Q: The target is an Actinomycetes protein containing a mycothiol-dependent maleylpyruvate isomerase metal-binding domain: MSAAADRYDDAFLTAAQVTRDLLRLPQLAPAWGEPSALPGLSVGALACHLGNQVVRAAQLLPQQDDLPVLGSADEHYRRAAWVTAPPDDAVNDRSRDEDEASAGHAALLDRVDDADRTVRAQLADGTARDVVPVPWQGWSLRRDDFLLTRMLEVVVHADDLVASLDVPAPTLPDAVLDPVVALLVRLSVARHGQSALVATLTRRERARDVYAF

The starting design is a 66-residue minibinder: SKEEIVQAAFNAMARFMAQYGEDIAKGGSKEAHENKKEFIAQMKKYLEEQGLSKEFDELESMYHPD

Structure prediction before any mutation:
Amino acid sequence: MSAAADRYDDAFLTAAQVTRDLLRLPQLAPAWGEPSALPGLSVGALACHLGNQVVRAAQLLPQQDDLPVLGSADEHYRRAAWVTAPPDDAVNDRSRDEDEASAGHAALLDRVDDADRTVRAQLADGTARDVVPVPWQGWSLRRDDFLLTRMLEVVVHADDLVASLDVPAPTLPDAVLDPVVALLVRLSVARHGQSALVATLTRRERARDVYAF
Amino acid sequence: SKEEIVQAAFNAMARFMAQYGEDIAKGGSKEAHENKKEFIAQMKKYLEEQGLSKEFDELESMYHPD
């Protein structure tokens, strides 16, 4: 029995609100041009990258396609590692975030606020589709899997942003955090094995690499 | 219609990206990356000729990786 397509609709709307709150932190605009916690990316570009998770959802939730549908968010991330962009594409991707950042903090807030309103309407009126394309990868996901991937990106990049601003991380709502942590744990186990994860979480003296990405 | 052209462009780009992923997986990454650059350039030209430059910019933004 498959999960309902609307499984993460409310959780994603919560993650979108968390995103909007973080983008309004008073420390953000003054730090806009400074280096972020991510090498080679300014704070403004990182903020744009975070906000774009909501913008992408607004763009893609109503989008039709005929691409093959993956069975899970797990498969999305396992296959994404396979199709890792070449070095010049990685440079181009950072350049796009920096170009968006050049339009400034207020422009980002406007785009994300518009996207939030759009997604809320799409989920409420049924225009959000049950299968959603991931065009940069060339496959589709069930809506709940798609939104879970966007929530994971929000959680990870929210942490990057607060680290960059040297402010306390917010307490994320359980509805957002729990499925993201469960996914990260599954990805860690798939990459490093069950023992690595169990030992790292319970036996400091046997801690090993457990990074999911 | 304008909407039909944009939908066809989205579908063509998404199908291209599926083939691109297969080509990378088979070890043809250099050729795949050059084919991607050419495909994007041709799509840009096509949509600009249709008066859809803004729409091309929006489509290109959707292909920005995670």

Where do they meet?

A: Every structure and binding effect here is a computed prediction, not an experimental measurement. On the binder's first helix, F10 rests against target L60, Q63, P133 and P135, M17 lies against target W136, and R15 pairs with target D66. On its third helix, M62 covers target Q59 and L60. The binder's tail reaches a charged patch that includes target R96, R150 and E153.

Q: How would you classify binder mutation P65→I: enhancing, neutral or detrimental?

A: Detrimental to predicted affinity. The tail proline rests against target D93, and with isoleucine the binder cannot be placed reliably. Proline's restricted backbone may help shape the tail. The start remains the working design.

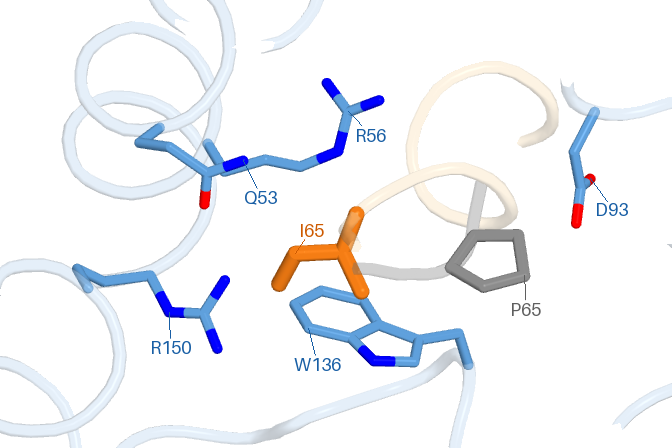
P65→I overlaid on the earlier pose, with the old side chain gray, the new one orange, and target residues including R56, D93 and W136 blue. In every panel, a dashed line is a polar contact in that particular model; the discussion ignores those that don't recur across predictions.

Q: Does H64→Q weaken binding?

A: No, it is predicted to strengthen it greatly. The tail histidine hydrogen-bonds to target D93 and D97 and leans on R96. Glutamine keeps only the R96 contact, but its backbone hydrogen-bonds to target R56, which also gains a salt bridge to binder D66. Better seating of the tail may outweigh the losses, which include second-helix contacts with target P86 and D89. This becomes the working design.

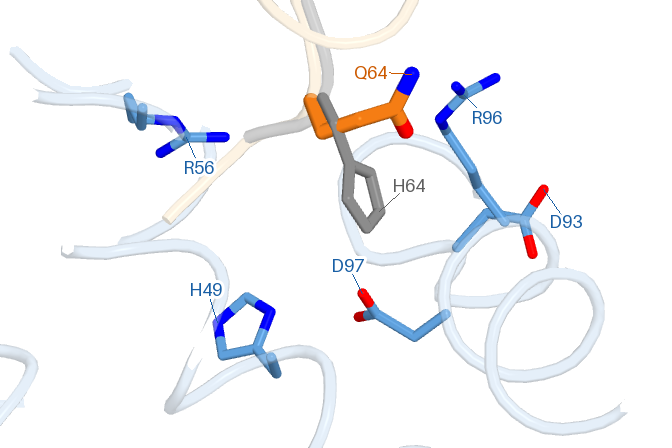
H64→Q with target R56, D93, R96 and D97.

Q: So if I introduce I24→W, does binding go down?

A: Yes, predicted binding drops. This first-helix isoleucine has no lasting target contact, while tryptophan touches and hydrogen-bonds to target D89. That gain doesn't explain the decline, and I24 stays.

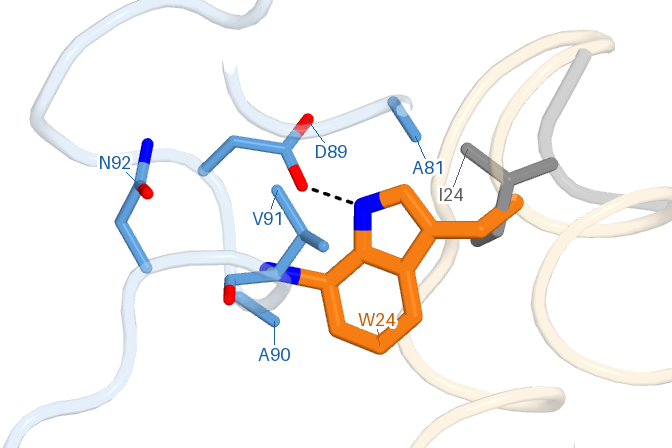
I24→W with target A81, D89 and V91.

Q: How does Y20→L classify?

A: As detrimental, in the model. The first-helix tyrosine only grazes target V91, and leucine makes no steady contact, though binder H33 gains one with target P86. The ring may matter for the binder's own packing, and it stays.

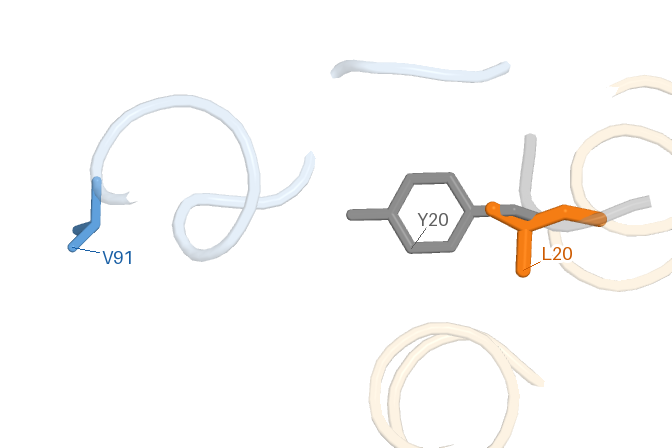
Y20→L with target V91.

Q: Does D66→W, at the binder's tip, weaken binding?

A: No, predicted binding looks unaffected. Aspartate forms salt bridges with target R56 and R150, but sits near the similarly charged E153. Tryptophan instead lies against target H49, W82, N92, R94 and H157, so broad packing may compensate for lost charge pairing. The working design keeps aspartate.

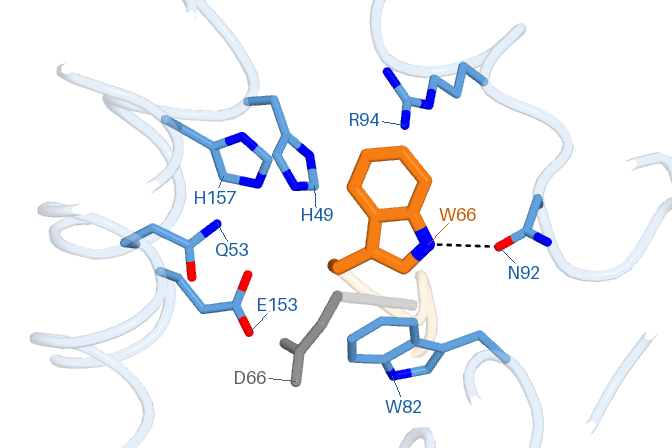
Binder D66→W with target H49, W82, N92, R94 and H157.

Q: If I introduce R15→K and H33→R together, does binding go down?

A: Yes, it is expected to drop, and neither is kept. Lysine loses the salt bridge to target D66, perhaps through its shorter reach. On the second helix, H33 hydrogen-bonds to target D89 and touches A90 and V91, whereas arginine engages only D89, with a salt bridge. Either mutation could be responsible.

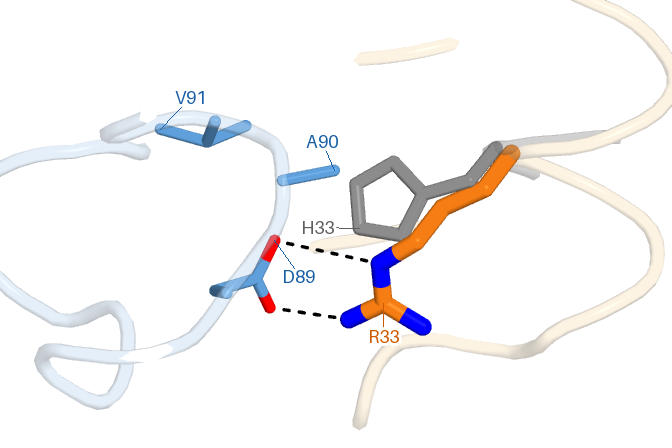
H33→R with target D89, A90 and V91.

Q: Is H33→R alone enhancing, neutral or detrimental?

A: Detrimental, by prediction, even with R15 intact. The salt bridge to target D89 apparently fails to repay the loss of histidine's hydrogen bond and its fit against target A90 and V91. H33 stays.

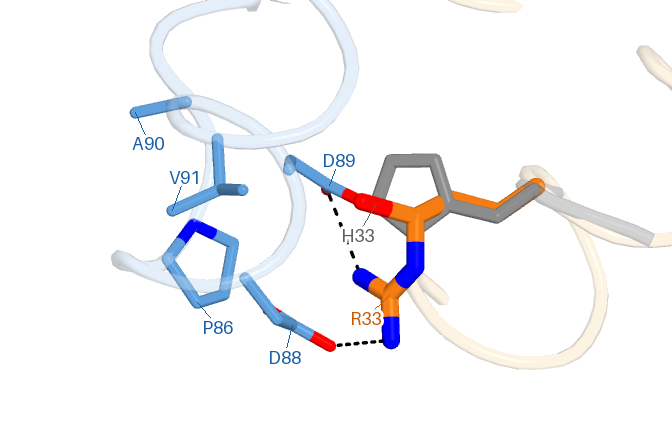
H33→R with target P86, D88, D89, A90 and V91.

Q: Does G21→D weaken binding?

A: Yes, the predicted loss is large. This first-helix glycine has no stable target contact, and the mutant has no dependable bound arrangement to interpret. Putting a charge near target V83 and W136 may be costly. Glycine stays.

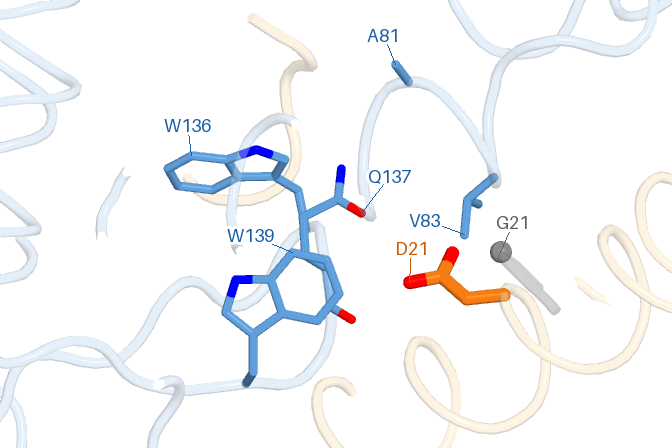
G21→D with target A81, V83, W136 and Q137.

Q: If I combine F10→M with binder D66→P, does binding go down?

A: Yes, modelled binding drops sharply, and the binder's placement becomes uncertain. The pair removes both the ring against target P133 and P135 and the acid that pairs with target R56 and R150. Their effects can't be separated, and neither carries forward.

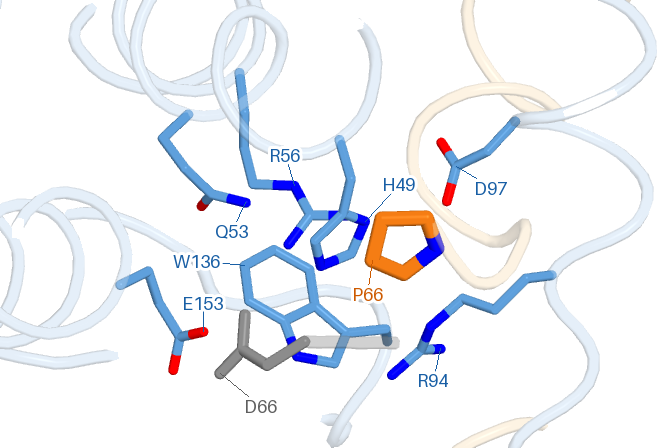
Binder D66→P overlaid on the earlier pose, with target H49, R56, W136 and E153.

Q: How would you classify Y63→M?

A: Strongly enhancing, in the predictions. Both side chains rest on target P135 from the end of the third helix. Binder Q7 gains packing against target Q64, and binder P65 a backbone hydrogen bond to target R94, while binder F10 loses target L60 and the tip loses its hydrogen bond to target H49. Flexible methionine may let the interface settle better, though these exchanges don't clearly explain so large a gain. This is the new working design.

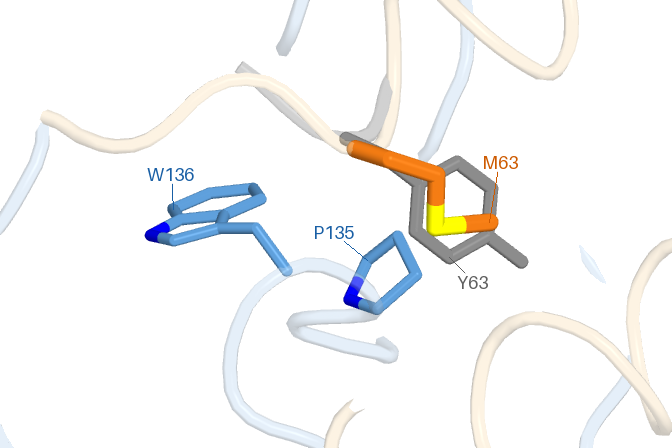
Y63→M with target P135 and W136.

Q: Do M17→F and S61→Y together weaken binding?

A: Yes, they are predicted to. Phenylalanine still meets target W136. On the third helix, tyrosine trades serine's hydrogen bond to target Q59 for contacts with target N52, R96 and E100, and binder D57 loses its salt bridge to R96. Added bulk may disturb the fit at either position. Neither is kept.

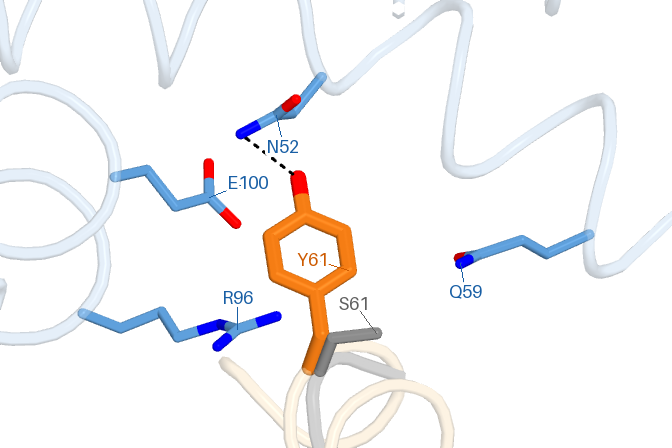
S61→Y with target N52, Q59, R96 and E100.

Q: So if I introduce G21→N, does binding go down?

A: No, computed binding holds steady. Glycine now brushes target V83, while asparagine hydrogen-bonds to the backbone of target W136 and Q137. Losses elsewhere, including binder M63's contact with target P135, may offset that. G21 stays, but this suggests aspartate's trouble is charge more than size.

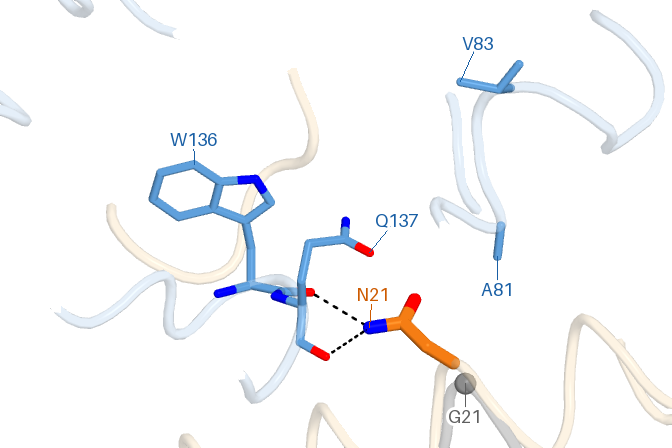
G21→N with target A81, V83, W136 and Q137.

Q: Is I24→V enhancing, neutral or detrimental?

A: Neutral, in the model. Isoleucine touches target P86 in this working design, and valine touches target A81 instead, apparently an even exchange of nonpolar contacts. I24 remains.

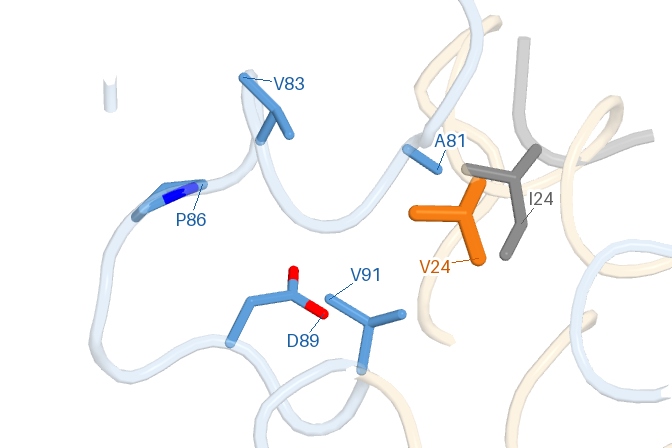
I24→V with target A81, V83 and P86.

Q: Does A18→I with binder D66→Y weaken binding?

A: Yes, predicted binding falls a long way. On the first helix, isoleucine meets target G138 as alanine does. Tyrosine touches target H49 and R56 and hydrogen-bonds to D97, but forfeits the tip's salt bridges. Since tryptophan is tolerated without those bridges, crowding at position 18 may contribute. Neither mutation is isolated here, and neither is kept.

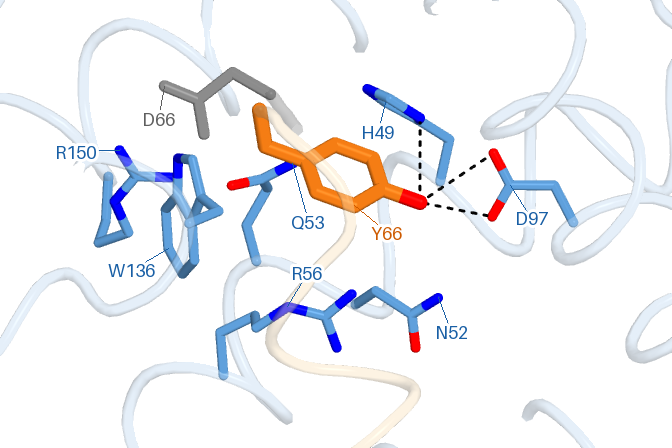
Binder D66→Y with target H49, R56, D97 and R150.

Q: If I introduce A25→G, does binding go down?

A: No, it is expected to hold steady. The first-helix alanine rests on target W82, while glycine merely skims target V83, so that methyl contact seems to add little. The working design is unchanged.

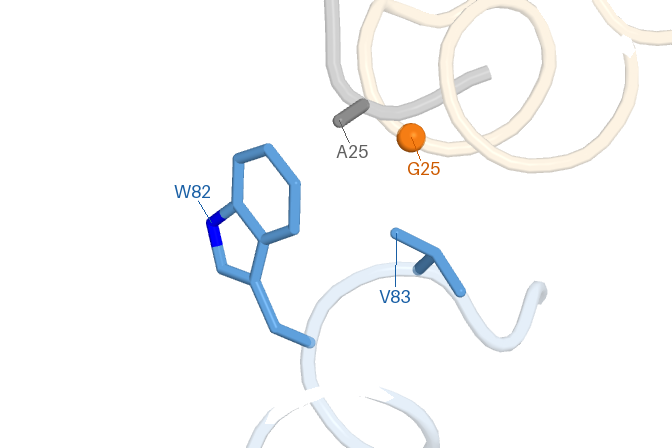
A25→G with target W82 and V83.

Q: How would you classify A18→G together with A25→K?

A: Enhancing, by prediction. The alanines' packing against target G138 and W82 gives way to faint contacts, glycine with target Q137 and G138 and lysine with target R79. Binder D57 and E60 also lose salt bridges to target R96. The contacts don't explain the gain, and the credit belongs to the pair, which enters the working design.

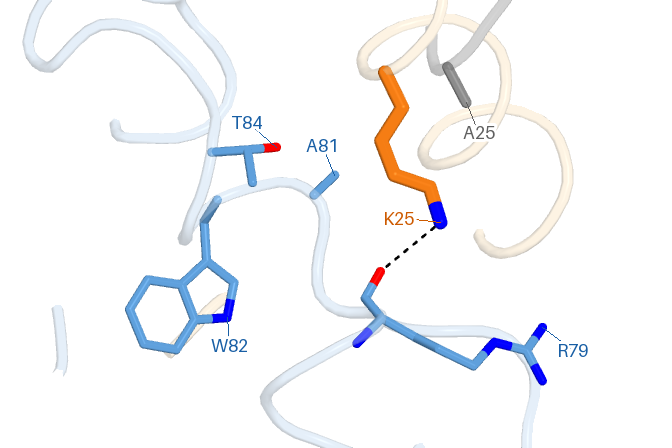
A25→K with target R79, A81, W82 and T84.

Q: Do M62→E and M63→R weaken binding?

A: Yes, severely in the model, which finds no convincing placement. Binder M62 covers target Q59 and L60, and M63 covers target P135. Charged replacements probably suit this largely nonpolar surface poorly, though either could dominate. Both methionines stay.

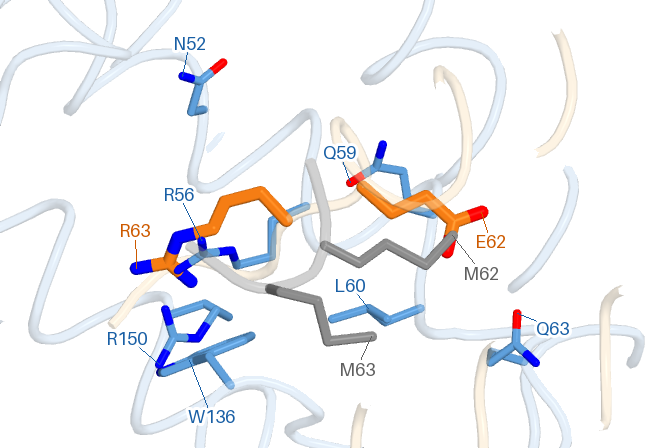
M62→E and M63→R overlaid on the earlier pose, with target R56, Q59, L60 and W136.

Q: If I introduce G21→N into this working design, does binding go down?

A: No, predicted binding again holds steady. Glycine has no persistent contact, while asparagine touches target A81 and hydrogen-bonds to the backbone of target W136. These bring no clear benefit, so glycine stays.

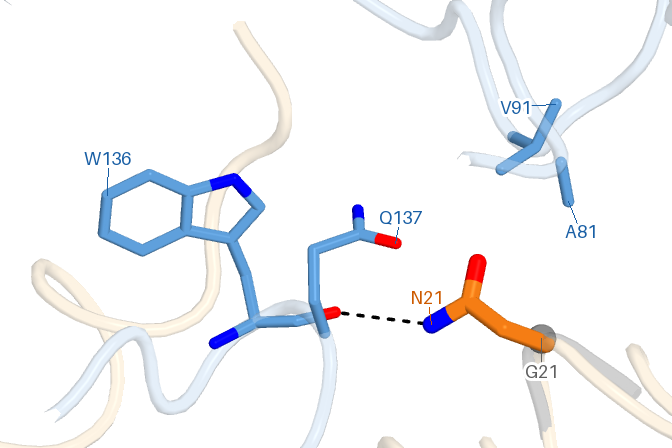
G21→N with target A81, V91, W136 and Q137.

Q: Which design comes out best overall?

A: The one carrying A18→G, A25→K, Y63→M and H64→Q. It is predicted to bind far better than the start, with a confidently modelled interface: SKEEIVQAAFNAMARFMGQYGEDIKKGGSKEAHENKKEFIAQMKKYLEEQGLSKEFDELESMMQPD

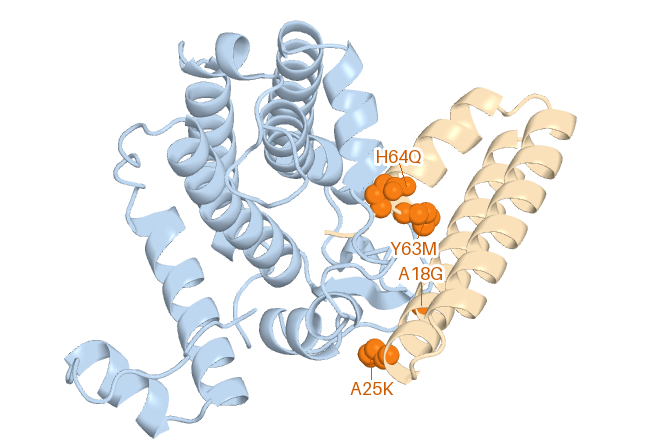
The final complex, with the target pale blue, the binder pale orange, and side chains that differ from the start as orange spheres.

Q: What does this target want from a binder?

A: The predictions favor nonpolar side chains at binder positions 10, 14, 17, 62 and 63, covering target L60, L67, P133, P135 and W136, with methionine preferred to tyrosine at 63. Polar contacts border them: binder Q7 with target Q63 and Q64, binder R15 with target D66, and binder S61 with target Q59.

In the tail, they favor glutamine over histidine at 64, beside target R56 and R96, and proline over isoleucine at 65. Binder D66 pairs with target R56 and R150, although tryptophan there fares about as well. Binder G18 and K25 are favored together.

The predictions argue against aspartate at binder position 21, tryptophan at 24, leucine at 20, arginine at 33, and the charged pair at 62 and 63. An added hydrogen bond or salt bridge is not by itself a sign of better predicted binding.